# Fitting a minibinder to a hemophore-related protein

The site on this hemophore-related protein from an Actinomycetes bacterium poses a problem of mixed chemistry. Its helices present aromatic and aliphatic side chains next to positively charged ones, while a neighboring acidic loop exposes its backbone. A binder has to cover the oily surface without stranding polar groups away from water or a partner.

The target sequence is: MREQMITARRTRLYLAVTFAVTFFVASGPMAAQAAPAGTNSVKDWRAQVDALCTESNAAITQAYRAVTIGSDGEPLPAEFSTFMVTQLQPNFSQLVAAIKTTPAPKKIRPKVKMMVKKLNKTTLFISPTITKEEFLKSLTPAGQAAVGLGLTVCAQ

The starting minibinder, 89 residues long, is: MDRFEGLLVSREERKEVLRRLRERLKLDDKTYKLLKKEILKSRGPITGDEFAEIAMEVLQKYGLNVTYIQKIFEIENLLIVVAQKQAAQ

In silico complex, binder last:
């Protein structure tokens, strides 16, 4: 799938995705992998949820690469709109669901609920008319909640 | 993904991308100086993928006020502009 070094719309598959050969795991019918049973420590929960955000970030990056960038360095508006609604919004919905099914230690569950609520609010805010700036601003509350939970990948 | 595979970014082109990244990401002086140091360490050209990897590494560590998504959007957008300009020559 090498397009052109000159003007590249090609994708370079993330090698980490090779094992999502277990995509294979997620193999179509299971869009999100179930959380490992017995996740009880805050440290283990953080690692699992940051891994989910890593996967989400990689998928979003890959999908964004299909968007045409104008000479001003901005995405073409119609393609950005399509990307936001058909790629990013479903990705965030899947992320929300995956975090919800990741067992959290009792002591952090209220904060996890708050973070999930804020991320879902961003997900629902996405529309065909959303701008890049509006979307990025809408992420701030979820990011702040992620910081408060000690997440790193998700906090950004 | 090979959006930038084979793209060679000269030192002068990297300086221009850095200038635009500072503006678009509103980088503070400390983060910008670290990014500039790492990106311009090579005297010769580097690949677009090398640029993106170095930039993300620095920005994930020091650009904490900018989301991952904004970082990757802006880096890739500006590298595509470099590729387009090279193709037009």
């Amino acid at each position: 799938m090498r397009e052109q070094m000159i003007t590249a719309r090609r994708t370079r598959l993330y090698l980490a995705v090779t094992f999502a050969v277990t995509f294979f795991v997620a193999s179509g019918p299971m869009a999100a992998q179930a959380a490992p049973a017995g996740t009880n420590s805050v440290k283990d929960w953080r690692a699992q949820v940051d891994a989910l955000c890593t996967e989400s970030n990689a998928a979003i990056t890959q999908a964004y690469r299909a968007v045409t960038i104008g000479s001003d360095g901005e995405p073409l508006p119609a393609e950005f709109s399509t990307f936001m609604v058909t790629q990013l919004q479903p990705n965030f919905s899947q992320l929300v669901a995956a975090i919800k099914t990741t067992p959290a230690p009792k002591k952090i569950r209220p904060k996890v609920k708050m973070m999930v609520k804020k991320l879902n609010k961003t997900t629902l805010f996405i529309s065909p008319t959303i701008t890049k700036e509006e979307f990025l601003k809408s992420l701030t509350p979820a990011g702040q909640a992620a910081v408060g939970l000690g997440l790193t990948v998700c906090a950004q | 993904m090979d959006r930038f595979e084979g793209l060679l970014v000269s030192r002068e082109e990297r300086k221009e991308v850095l200038r635009r990244l500072r503006e678009r990401l509103k980088l503070d002086d400390k983060t910008y100086k670290l990014l500039k140091k790492e990106i311009l360490k090579s005297r010769g050209p580097i690949t677009g993928d090398e640029f993106a990897e170095i930039a993300m590494e620095v920005l994930q560590k020091y650009g904490l006020n900018v989301t991952y998504i904004q970082k990757i959007f802006e880096i890739e957008n500006l590298l595509i502009v470099v590729a387009q300009k090279q193709a037009a020559q």

All structures here are computed, and the effects on binding are computational predictions, not experimental measurements. Each variant is made from, and compared with, the template, meaning the best design so far. Edits always refer to the binder, which initially meets the target mainly through its fourth helix.

## The acidic loop and the fourth helix

Arg24Lys is expected to make little difference, so the template keeps arginine. From the binder's first helix, Arg24 forms a salt bridge with target Glu74 and hydrogen bonds to the backbone of target Asp72 and Gly73. Lysine gives up those hydrogen bonds and sits near target Lys132 but retains the bridge, suggesting that positive charge does most of the work.

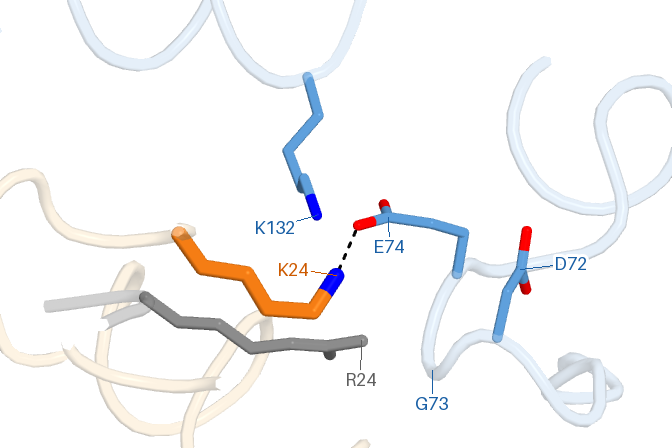
Arg24Lys, with the old side chain in gray, the new one in orange, and target Asp72, Gly73, Glu74 and Lys132 in blue. These views use one predicted model apiece and draw its polar contacts as dashes; the description keeps to bonds found in a majority of the models.

Tyr68Trp is expected to help, and this variant becomes the template. At the start of the fourth helix, tyrosine rests against target Asn57. In a shifted pose, tryptophan also reaches target Ile60 and Gln156 and hydrogen bonds to the latter's backbone. Its larger ring system plausibly covers surface that tyrosine leaves open.

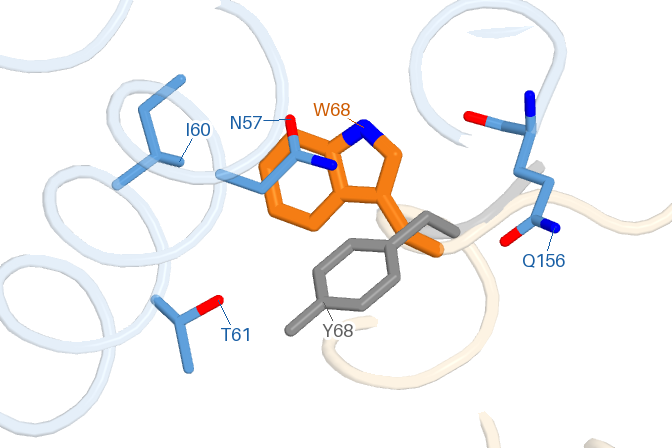
Tyr68Trp beside target Asn57, Ile60, Thr61 and Gln156.

Together, Asp2Gln/Trp68Ser/Asn77Leu/Ile80Leu are expected to hurt badly. The variant cannot be placed reliably, so only the old contacts offer clues. Serine is too small to replace tryptophan's packing, and leucine cannot reproduce the hydrogen bonds from binder Asn77 to target Tyr64 and Gly73. Binder Asp2's internal salt bridge and Ile80's contact with target Ile69 are also at stake, leaving the blame unassigned.

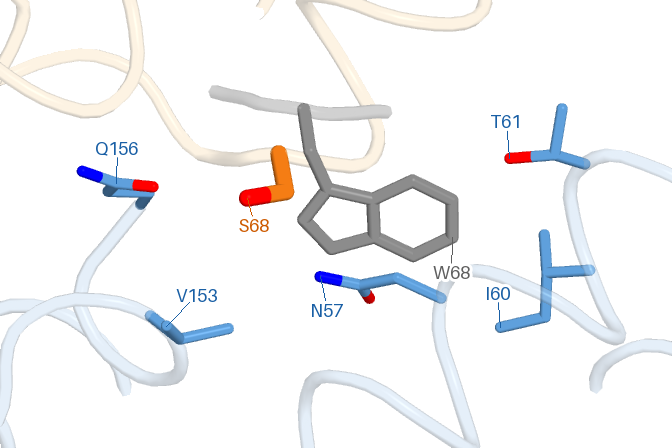
The Trp68Ser edit near target Asn57, Ile60, Thr61 and Gln156.

Phe73Asn/Glu74Leu is also expected to hurt severely. In the template, binder Phe73 nestles among target Tyr64, Phe80, Phe83, Lys132 and Phe135, while binder Glu74 pairs with that lysine. No dependable pose emerges, but a polar amide among aromatic rings and a hydrocarbon opposite a charge both look like mismatches.

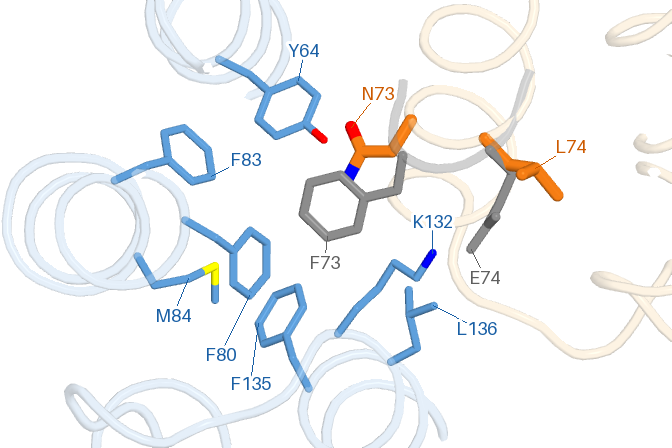
Phe73Asn/Glu74Leu laid onto the template's pose, with target Tyr64, Phe80, Phe83, Lys132 and Phe135.

The combination Arg3Met/Arg24Glu/Leu64Val/Glu74Gln is expected to hurt greatly. The pose moves and two salt bridges disappear: binder Glu24 now faces like charges on target Glu74 and Glu133, and binder Gln74 only grazes target Leu136 instead of pairing with target Lys132. Binder Met3 still touches target Arg65, and binder position 64 has no lasting contact either way. Lost charge pairing is a likely cause, though no edit is isolated.

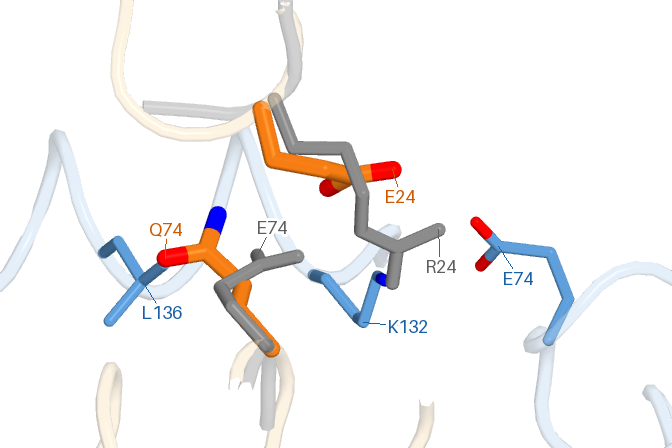
Arg24Glu/Glu74Gln near target Glu74, Lys132 and Leu136, with the old binder laid onto the new pose.

On its own, Arg20Val is expected to hurt. This first-helix arginine only brushes target Ser71, Asp72 and Gly73, and valine makes no persistent contact. Such faint contacts explain little, but arginine may offer longer-range attraction to the acidic loop, and it generally suits a helix better than valine.

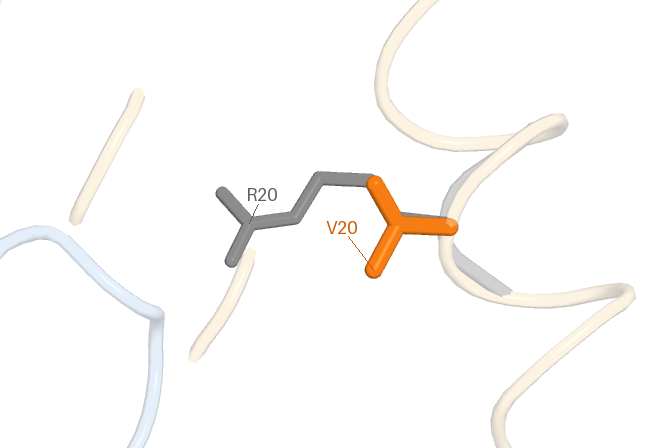
Arg20Val, with the old binder laid onto the new pose and no target residue near enough to draw.

## The aromatic patch and its edges

Phe73Tyr adds just a hydroxyl, yet is expected to hurt sharply. The ring keeps target Tyr64 and Phe83 but loses target Phe80, Lys132 and Phe135. As the binder shifts, its Thr67 and Ile72 also lose packing. The inference is that this hydrophobic patch has no comfortable place for a polar tip.

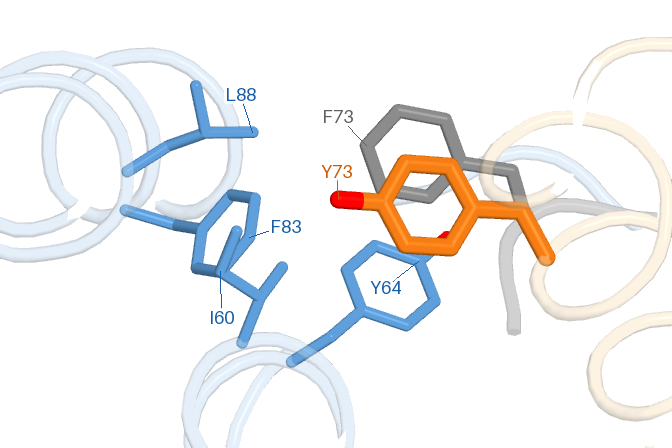
Phe73Tyr among target Ile60, Tyr64, Phe83 and Leu88, with the old binder overlaid on the new pose.

Thr67Asp is expected to hurt a great deal. In the loop before the fourth helix, either residue touches target Gln156. The pose changes, however, and binder Ile72 loses target Tyr64 even as binder Arg3 and Glu76 gain interactions with target Arg65. These mixed changes do not explain the result; one possibility is that a carboxylate is costly to shield from water here.

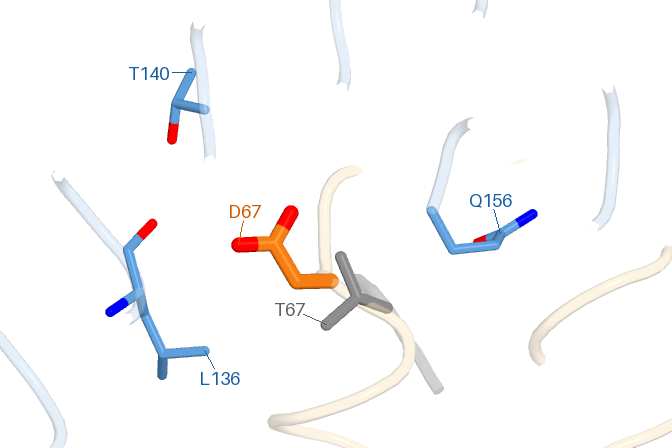
Thr67Asp with target Leu136, Thr140 and Gln156.

With Ile72Met/Asn77Phe/Ile80Thr/Gln84Tyr, the edits are expected to hurt overall. In the altered pose, binder Met72 gains target Ile60, binder Tyr84 gains target Gly70 and Ser71, and binder Thr80 stays against target Ile69. But binder Phe77 forfeits asparagine's hydrogen bonds to target Tyr64 and Gly73, and binder Arg24 loses its salt bridge. The added packing apparently fails to repay the lost polar interactions.

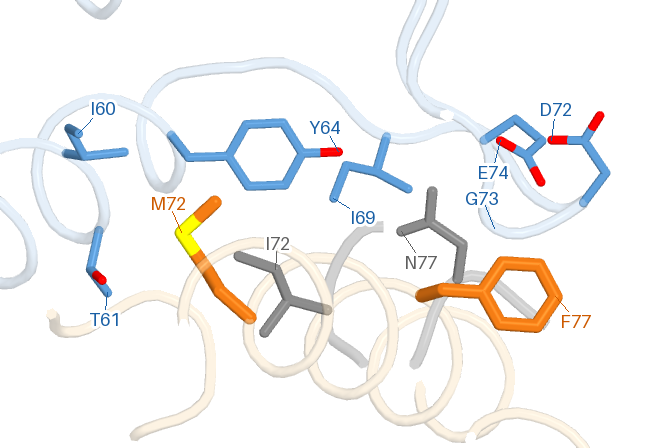
Ile72Met/Asn77Phe beside target Ile60, Thr61, Tyr64, Ile69, Gly73 and Glu74.

Trp68His/Ile72Tyr is expected to hurt substantially. Histidine retains target Asn57 and Gln156 but no longer reaches Ile60. Tyrosine keeps isoleucine's contact with target Thr61, while trading target Tyr64 for a hydrogen bond to target Arg65. The binder moves, and reduced hydrophobic contact at either position could be responsible.

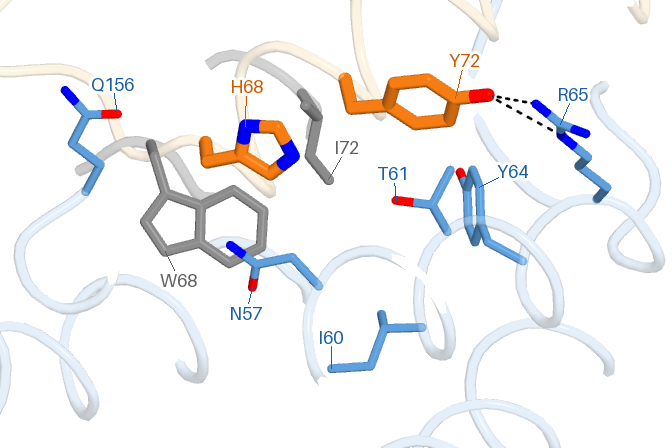
Trp68His/Ile72Tyr with target Asn57, Ile60, Thr61, Tyr64, Arg65 and Gln156.

The pair Arg3Gln/Gln60Lys is expected to hurt heavily. Arg3, in the binder's opening loop, lies against target Arg65 despite their like charges, and glutamine loses that contact. Binder position 60, in the third helix, skims target Gln156 before and after. The pose shifts, and new salt bridges from binder Asp49 and Glu76 to target Arg65 bring no rescue, so arginine's packing may matter more than its repulsion.

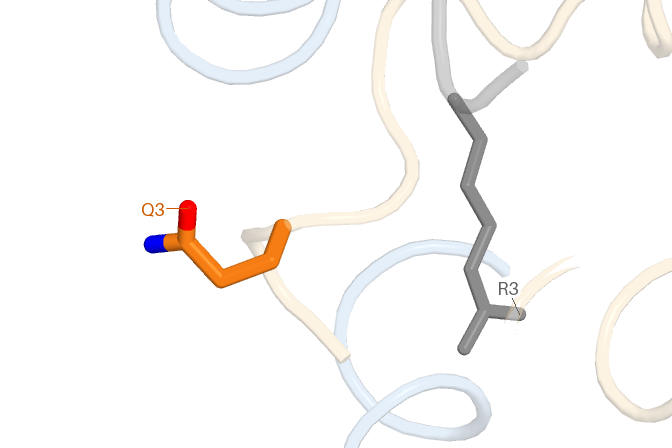
Arg3Gln, with the old binder placed on the new pose and no target residue within drawing range.

Gln70Ala/Ile72Leu/Phe73Trp/Glu74Arg is expected to hurt severely, and it yields no trustworthy pose. Alanine removes a side chain that leans on target Leu136, leucine reshapes one that meets target Thr61 and Tyr64, and tryptophan may crowd the aromatic patch. Arginine replaces the partner of target Lys132 with a like charge. Any of these could contribute.

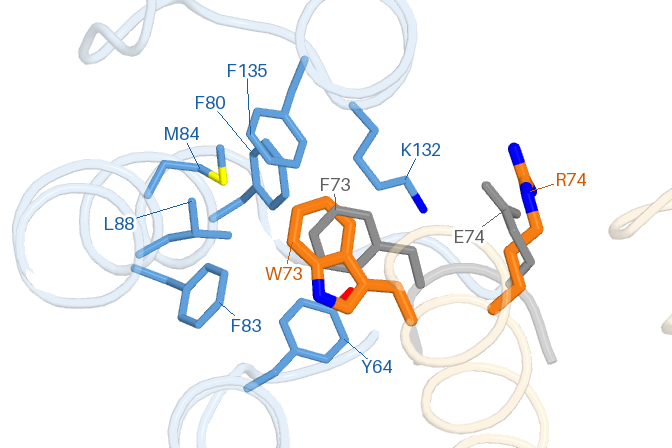
Phe73Trp/Glu74Arg near target Tyr64, Phe80, Phe83, Lys132 and Phe135.

## Along the face of the fourth helix

Gln60Lys/Ile69Leu is expected to help, and both edits enter the template. Lysine turns a glancing contact with target Gln156 into a hydrogen bond. Leucine meets target Phe135 as isoleucine does, while binder Phe73 gains target Leu136 and binder Arg3 bonds to the backbone of target Arg65. Leucine's different branching may let the helix settle better, but the two edits' contributions cannot be separated.

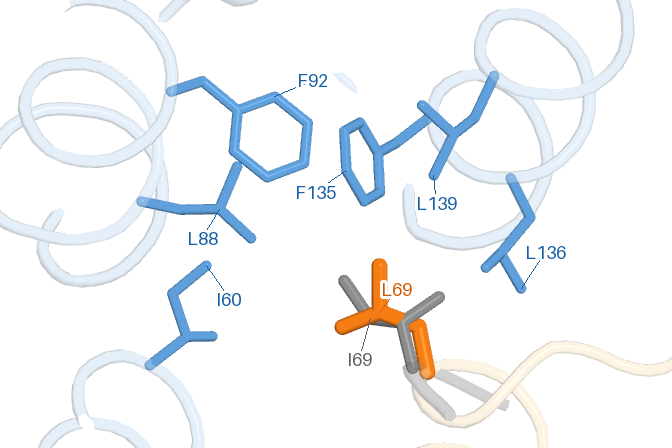
Ile69Leu among target Ile60, Phe92, Phe135, Leu136 and Leu139.

Trp68Tyr is expected to hurt this template. Tryptophan contacts target Asn57 and Ile60 and hydrogen bonds to the former. Tyrosine stays against that asparagine, bonds to target Thr61 instead and loses the isoleucine. Binder Arg24 gains contacts with the acidic loop, but these seemingly do not offset the smaller ring.

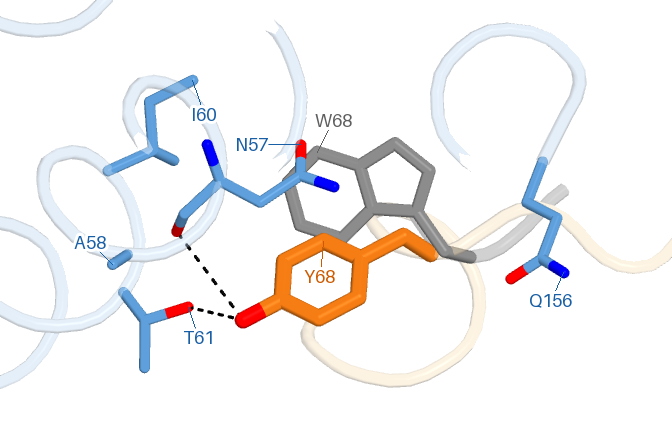
Trp68Tyr beside target Asn57, Ile60, Thr61 and Gln156.

As a group, Arg14Ala/Leu64Lys/Trp68Tyr/Asn77Asp are expected to help, and all four are carried forward. Binder positions 14 and 64 have no stable target contact before or after, and binder Tyr68 touches only target Asn57. Binder Asp77 preserves asparagine's hydrogen bond to target Tyr64 and its packing against target Tyr64 and Ile69, while adding a salt bridge to target Lys132. Since Trp68Tyr alone is predicted to be unfavorable, that bridge is an attractive explanation, although no variant isolates it.

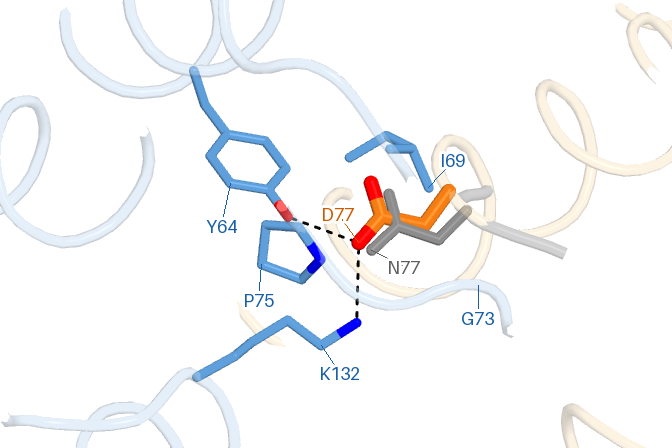
Asn77Asp with target Tyr64, Ile69, Gly73, Pro75 and Lys132.

Tyr68Trp/Val81Ala is expected to hurt greatly. Tryptophan again extends from target Asn57 to Ile60 and Gln156, and alanine settles against target Ser71 in the loop that valine only brushes. The pose shifts, and binder Leu69 loses target Ile60, Phe92 and Leu139. Local gains thus appear to cost a neighbor its hydrophobic seat, though either edit could drive the movement.

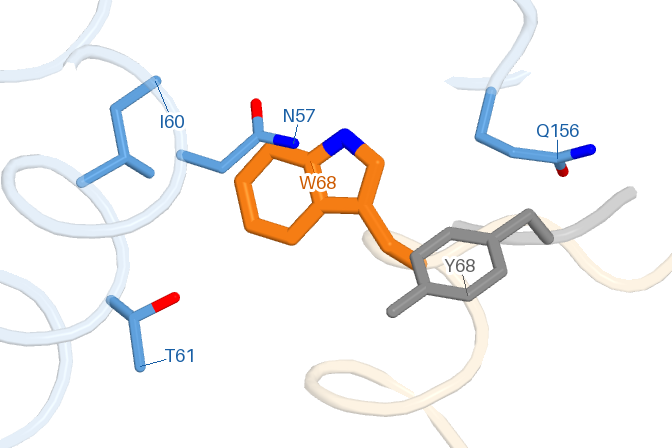
Tyr68Trp near target Asn57, Ile60, Thr61 and Gln156, with the old binder laid onto the new pose.

Phe73Met is expected neither to help nor to hurt appreciably, so phenylalanine stays. Methionine holds target Tyr64 and Phe83 while giving up the ring's contacts with target Ile60, Lys132 and Leu136. Tyrosine also keeps target Tyr64 and Phe83 in an earlier template yet fares far worse, which suggests that nonpolar character and an adaptable fit matter more than aromaticity.

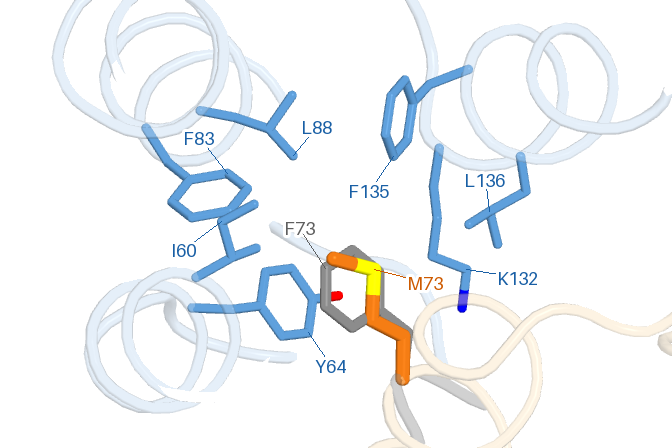
Phe73Met among target Ile60, Tyr64, Phe83, Lys132 and Leu136.

Leu69Pro/Phe73Met is expected to hurt badly. Proline retains target Phe135 and Leu139 but loses Ile60 and Phe92. In the shifted pose, methionine packs broadly, yet binder Arg3 and Arg24 lose hydrogen bonds and binder Glu76 loses its bridge to target Arg65. Because methionine alone is tolerated, suspicion falls on proline, with its short reach and constrained backbone.

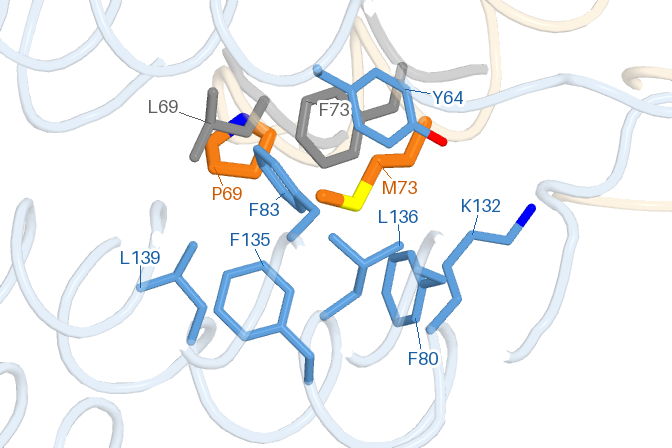
Leu69Pro/Phe73Met with target Tyr64, Phe80, Lys132, Phe135, Leu136 and Leu139.

## The whole interface

The best design carries Arg14Ala/Gln60Lys/Leu64Lys/Ile69Leu/Asn77Asp. It is predicted to bind far better than the starting design, and its interface is modeled with confidence.

Its sequence is: MDRFEGLLVSREEAKEVLRRLRERLKLDDKTYKLLKKEILKSRGPITGDEFAEIAMEVLKKYGKNVTYLQKIFEIEDLLIVVAQKQAAQ

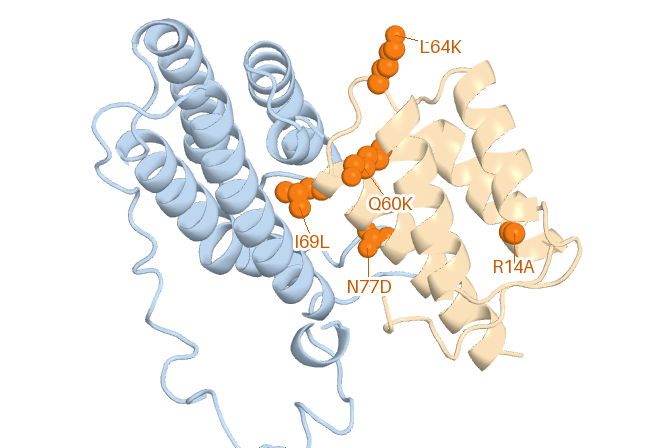
The final complex, with the target in pale blue, the binder in pale orange and side chains that differ from the start as orange spheres.

The predictions favor a helix with a nonpolar center. Binder Leu69 lies against target Ile60, Phe92, Phe135 and Leu139, binder Ile72 meets target Thr61, and phenylalanine or methionine at binder position 73 covers target Tyr64 and Phe83. Binder position 68 suits tyrosine or tryptophan; tryptophan wins the single-edit comparisons, but offers no guarantee alongside other edits.

Around that center, they favor complementary charges: binder Glu74 and Asp77 toward target Lys132, binder Glu76 toward target Arg65, and binder Arg20 plus arginine or lysine at position 24 toward the acidic loop. They also support retaining binder Arg3 and Thr67.

They disfavor a polar group at binder position 73, aspartate at 67, valine at 20 and probably proline at 69, along with combinations that break the salt bridges or buy extra packing at the expense of established contacts.